A phenylalanine on a loop, flanked in the site by polar and charged residues, was the most distinctive feature of the surface that a nanobody engaged on dihydroorotase from Arenibacter. No experiments were involved: all structures and binding outcomes were computational predictions.

Target sequence: MKTVLTALYFFLGITLLQASTTTNELDDLEVGSVLMIGSPSANLYEHIEVPRMNFIIKKGGIPNYKTLFQSKVIVSKMEVMPDGSKVVHLKRQNGKRFFNSHSYIKARLKEAIDTEELVRL

Starting nanobody: QVQLQESGGGLVQAGGSLRLSCAASGSDLIGAELGWYRQAPGKQRELVAHSKGLRRTTYADSVKGRFTISRDNAKNTVYLQMNSLKPEDTAVYYCNALVQIDDDEPQNYWGQGTQVTVSS

Modelled complex:
């Protein structure tokens, strides 16, 4: 009886670990969640929608995209697109504007997390 | 100020293993780019392993399958697991981190290096 129960606990423990790895990591992200901007997946960010340089300059900003790297950001809005994908608005956690010009930027949530352009804290 | 300190180097027999550690202070490694480089006597410093995230890693061809870069954000530490060591792995190993401080452009920081010697 004890040996059977011990083996059952061991197998149940392994099963629970395997089940936890299949959880969708995006389910607990909501407005107010804090994230960090990581490295771009190419020469520029592909899934964080950075403003065009001429629009940054037009608003009196400094178009240095390297300053996004390791910025802490807060999800300020979450939009569900017609295809079911999520687009988030990101504000800087410190209340400053991106590039001294933009109060928020947009990102495709799943793709930005999957590529680690956005990183969970 | 950002400081990186390597440890875990030493003398090891061929076929053996070592784990290098690099502890960071003065900056958070979450979201950082991290790397291990090495320099053998008379040679230029070369990339060994680079990490742009938990899943985005690259390795020099000479170490693929034997070396693994990893990070522990809670301990603010990056690791290099080195298995199946060969005499040609003998070098000083340097930790590198690309990090941002105070909304400035990101900059590279280097550790002082740790010696790895693989005897045949």

Numbering runs sequentially along each chain, not by an antibody scheme. Residues belong to the binder unless labelled as the target's.

## Variant 1: D28→G, L29→S

In CDR1, D28 made a backbone hydrogen bond to target Q70, which L29 only grazed. After D28→G and L29→S, the binder showed a large loss in predicted affinity relative to the starting design. It could not be placed reliably, perhaps because the smaller residues loosened the loop.

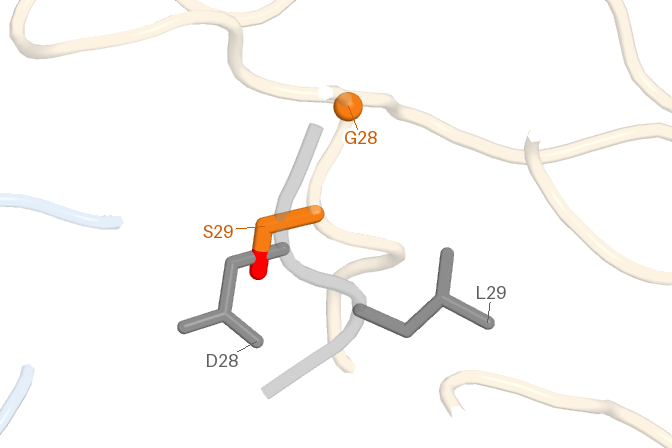
D28→G and L29→S overlaid on the earlier pose, with old side chains gray, new ones orange and target residues blue, although none is near enough to appear here. These views use one predicted model apiece and draw its polar contacts as dashes; the text counts only contacts that most of the models share.

## Variant 2: G31→F, R56→E

G31 lay lightly against target M36, F69, Q70 and their neighbours, while R56 in CDR2 hydrogen-bonded to the backbone of target S39, P40 and T115. The two mutations were predicted to be strongly detrimental to binding. No dependable complex emerged. Phenylalanine may have been too bulky, and glutamate cannot donate arginine's hydrogen bonds.

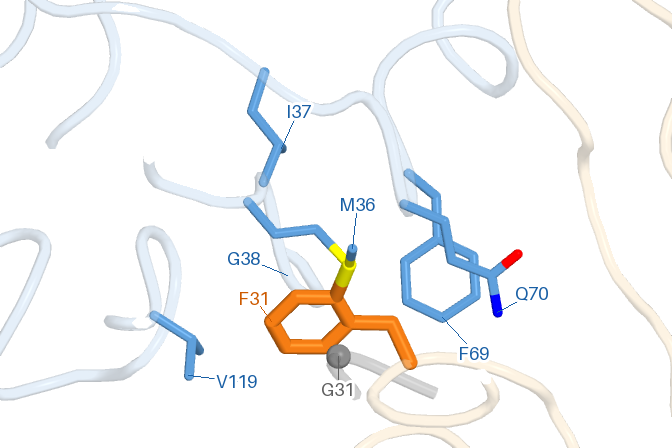
G31→F with target M36, F69, Q70 and V119.

## Variant 3: G53→Y, D103→F

G53 brushed target E116, and D103 in CDR3 formed salt bridges with target R92 and K96. With aromatic residues at both positions, the variant was expected to bind far more weakly than the starting design. Its placement was uncertain, but removing the charge opposite two basic residues plausibly contributed.

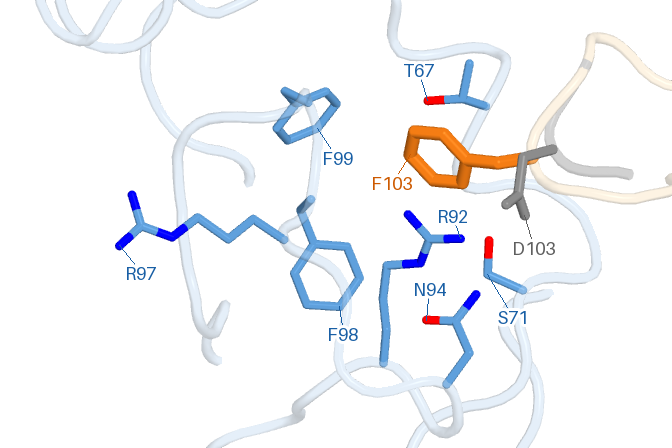
D103→F with target T67, S71, R92 and N94.

## Variant 4: E33→S, L98→F

E33 and L98 both rested against target F69, and E33 also hydrogen-bonded to target S39. The variant's computed affinity came out far behind that of the starting design. Its contacts were unresolved; shrinking one side chain and enlarging the other may have spoiled the fit around the target's ring.

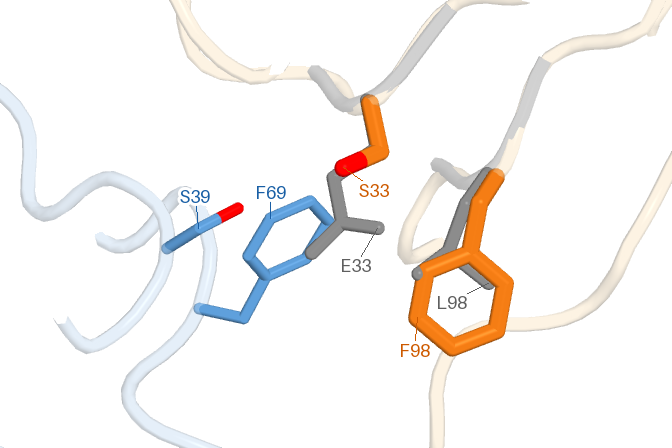
E33→S and L98→F overlaid on the earlier pose, with target S39 and F69.

## Variant 5: L29→T, L98→A

L29 had minimal contact with target Q70, whereas L98 lay against target F69. Replacing both leucines made the modelled binder bind much worse. No reliable arrangement was found, and alanine was possibly too short to cover the ring.

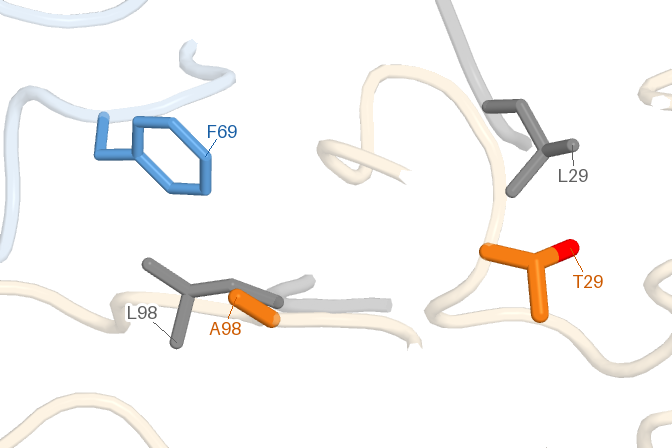
L29→T and L98→A overlaid on the earlier pose, with target F69.

## Variant 6: E33→A, G53→L, V99→L

E33 contacted target S39 and F69, G53 grazed target E116, and V99 skimmed target F69 and Q70. With these three mutations, the binder was predicted to bind far less avidly. Its position was ill-defined, and either lost packing at 33 or crowding at 53 could have contributed.

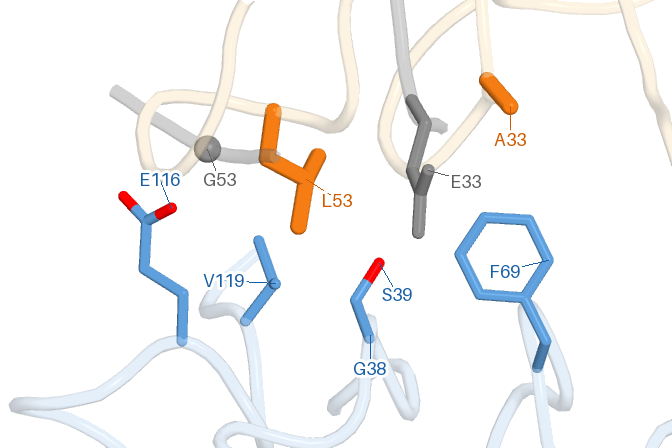
E33→A and G53→L with target S39, F69, E116 and V119.

## Variant 7: E33→S, L54→I

E33 touched target S39 and F69, and L54 made a backbone hydrogen bond to target E116. After E33→S and L54→I, predicted affinity fell below that of the starting design, though less steeply than in earlier variants. The complex was again uncertain. Serine may have reached target F69 poorly, or branched isoleucine may have strained CDR2.

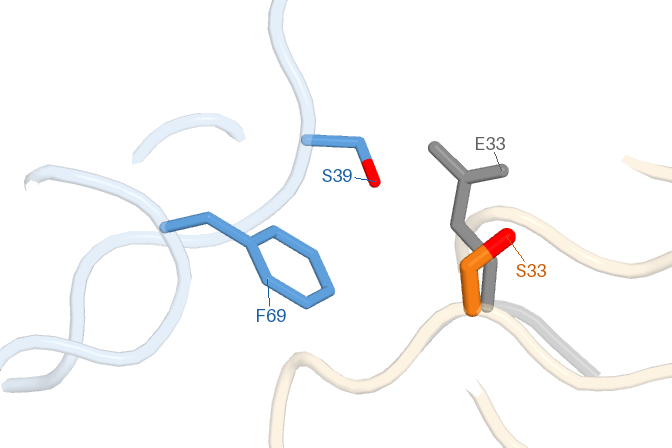
E33→S with target S39 and F69.

## Variant 8: G31→Q, G53→P, D103→N

Both glycines touched the target only lightly, while D103 paired with target R92 and K96. The combination was predicted to be highly detrimental to binding. It gave no trustworthy geometry, possibly because it restricted two flexible backbone positions and neutralised a paired charge.

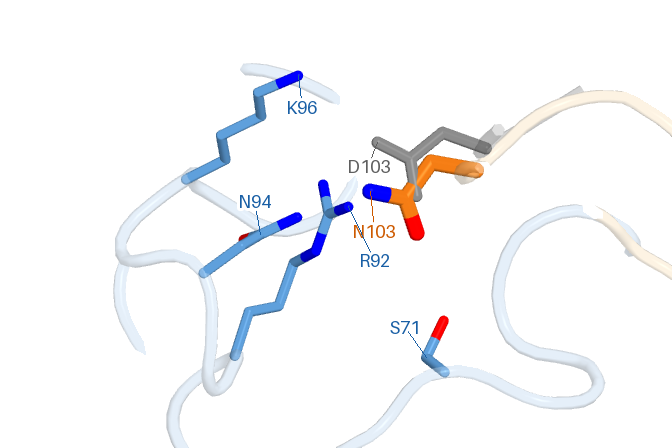
D103→N overlaid on the earlier pose, with target S71, R92, N94 and K96.

## Variant 9: V99→I, E105→R

V99 sat at the edge of target F69 and Q70, and E105 hydrogen-bonded to target N64. This variant was expected to bind much more weakly than the starting design. Its contacts could not be assigned, although arginine may have been repelled by nearby target K66.

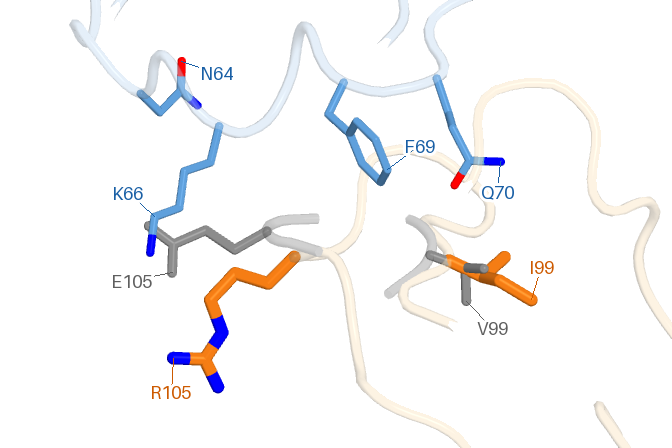
V99→I and E105→R with target N64, K66, F69 and Q70.

## Variant 10: G31→N, L54→M

G31 lay close to target M36, G38 and V119, and the L54 backbone bonded to target E116. Set against the starting design, the variant's computed affinity came out far behind. No binding mode was well supported. As with phenylalanine and glutamine, position 31 may have lacked room, although it was never mutated alone.

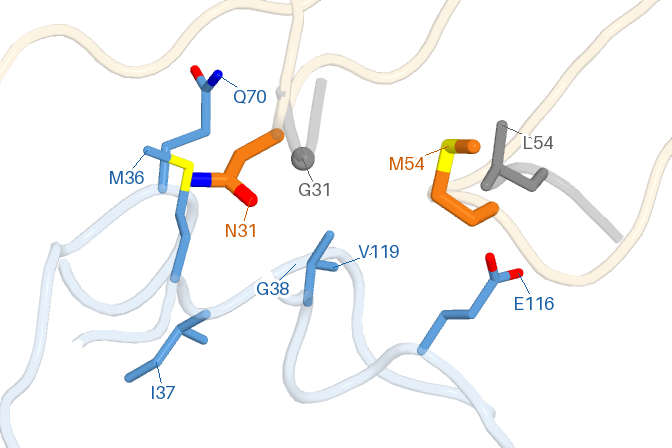
G31→N and L54→M overlaid on the earlier pose, with target M36, Q70, E116 and V119.

## Variant 11: G53→K, P106→M

G53 bordered target E116, and P106 nestled against target K66 and F69. These mutations made the binder bind much worse in the prediction. It had no settled placement; the loops may have depended on glycine's freedom and proline's rigidity.

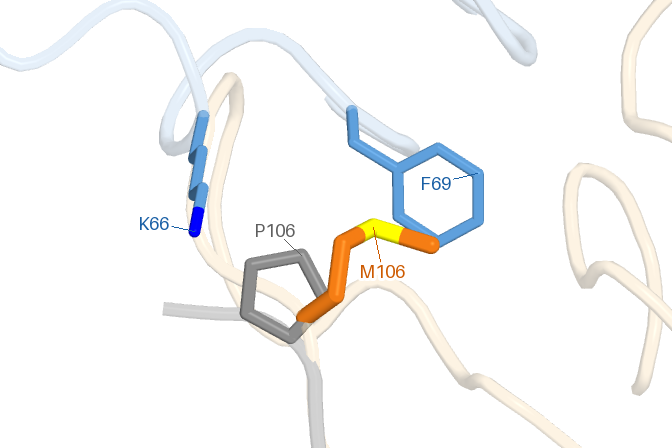
P106→M overlaid on the earlier pose, with target K66 and F69.

## Variant 12: E33→I, K52→P, Q100→R

E33 contacted target S39 and F69, K52 leaned on target S39, and Q100 hydrogen-bonded to target T67, F69 and Q70. With all three mutated, the binder was predicted to bind more avidly, and it became the best design so far.

I33 packed against target S39 and F69, and the P52 backbone bonded to target S39. R100 kept glutamine's hydrogen bonds, added one to target S71 and extended its packing to target T67 and Q70, despite the like charge of nearby target R92. Elsewhere, R55 and R56 gained salt bridges with target E116, and R56 another bond to target S39. D28 lost its bond to target Q70, and I30 its packing with target M36 and L121. The new contacts probably outweighed these losses, but no single mutation could be credited.

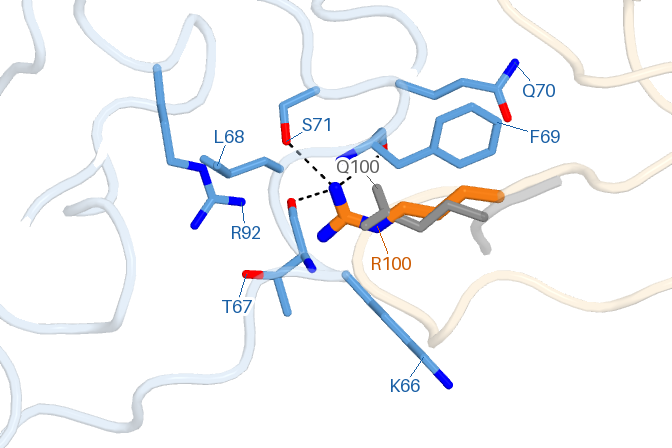
Q100→R with target T67, F69, Q70, S71 and R92.

## Variant 13: R56→W, V99→I

R56 now bonded to target S39, P40 and T115 and paired with target E116, while V99 remained peripheral. After R56→W and V99→I, the binder showed a large predicted loss in affinity relative to variant 12. No reliable complex resulted. Tryptophan, like glutamate earlier, probably could not reproduce arginine's polar network.

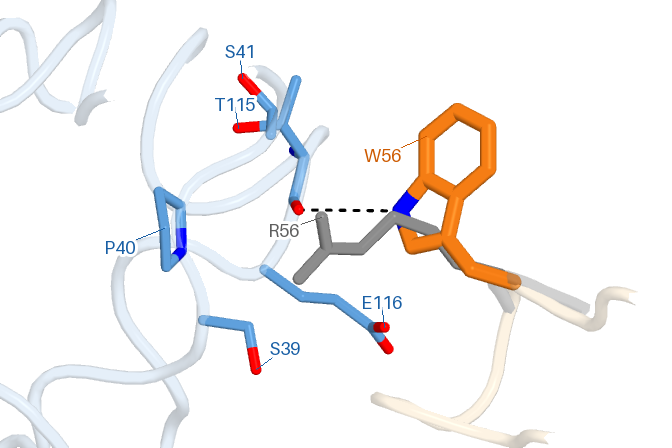
R56→W with target S39, P40, S41, T115 and E116.

## Variant 14: V99→I, E105→D

V99 grazed target F69 and Q70, and E105 bonded to target N64. Relative to variant 12, the pair was predicted to be beneficial for binding, and both mutations were carried forward. I99 and D105 made the same contacts as their predecessors, leaving the gain unexplained. Since I99 was tolerated here, its partner mutations were the likelier causes of the losses in variants 9 and 13.

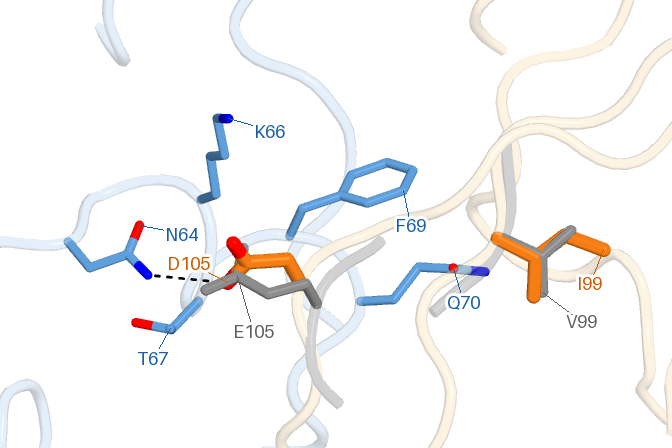
V99→I and E105→D with target N64, K66, T67, F69 and Q70.

## Variant 15: L98→E, D103→N

L98 covered target F69, and D103 bridged target R92 and K96. The variant was expected to bind far more weakly than the best design so far. E98 still lay against target F69, but N103 held no lasting contact, and R56 lost a hydrogen bond to target S39. Both the missing salt bridges and a charge beside the aromatic ring were plausible costs.

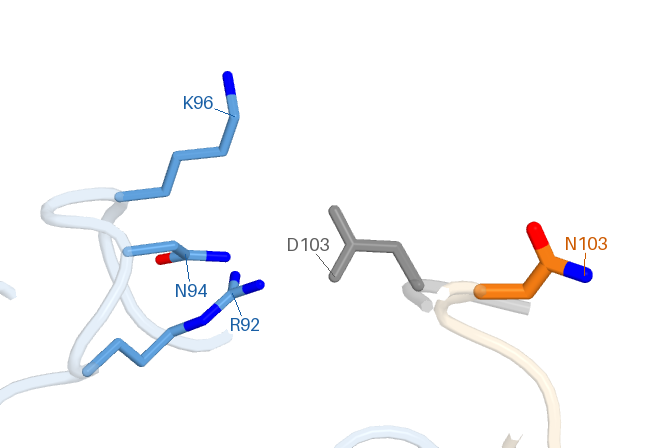
D103→N with target R92, N94 and K96.

## Variant 16: G31→Q, D103→Y

G31 skimmed target M36, F69, Q70 and V119, and D103 paired with target R92 and K96. The variant's computed affinity came out far behind that of variant 14. Its placement was unreliable, consistent with crowding at 31, loss of charge at 103, or both.

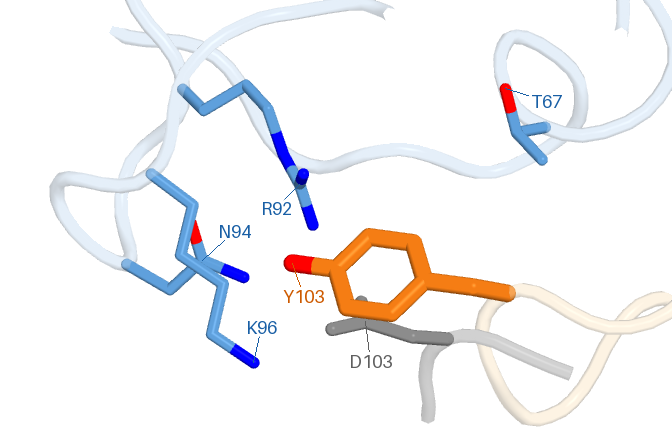
D103→Y overlaid on the earlier pose, with target T67, R92, N94 and K96.

## Variant 17: I33→V, D102→G, D104→G

I33 rested against target S39 and F69, while neither aspartate had a persistent target contact. Together, the mutations made the modelled binder bind better than variant 14, and they were kept. V33 packed only against target F69 and the glycines gained no stable partners, so the contacts did not explain the improvement. Glycines may have eased the turn around D103.

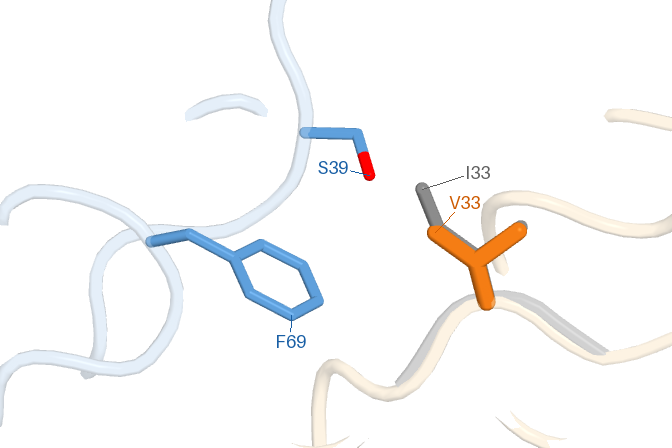
I33→V with target S39 and F69.

## What the target wants from a binder

Variant 17 was the best overall and was predicted to bind far better than the starting design. It carried E33→V, K52→P, V99→I, Q100→R, D102→G, D104→G and E105→D.

Final nanobody: QVQLQESGGGLVQAGGSLRLSCAASGSDLIGAVLGWYRQAPGKQRELVAHSPGLRRTTYADSVKGRFTISRDNAKNTVYLQMNSLKPEDTAVYYCNALIRIGDGDPQNYWGQGTQVTVSS

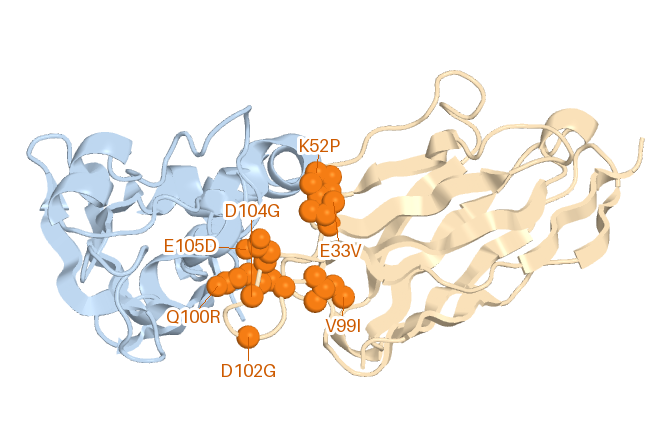
The final complex, with the target pale blue, the binder pale orange and side chains that differ from the start as orange spheres.

The predictions favored nonpolar side chains around target F69, supplied by V33, L98 and P106, with R100 hydrogen-bonding along target residues T67 to S71. They also favored matched polar groups: R55 and R56 against target E116 and nearby backbone, D103 against target R92 and K96, and an acidic residue at 105 beside target N64.

They disfavored variants that replaced G31 or G53, removed the arginine at 56 or the charge at 103, put arginine at 105, or exchanged L98 or P106. Because every variant combined mutations, these preferences for individual positions remain inferences.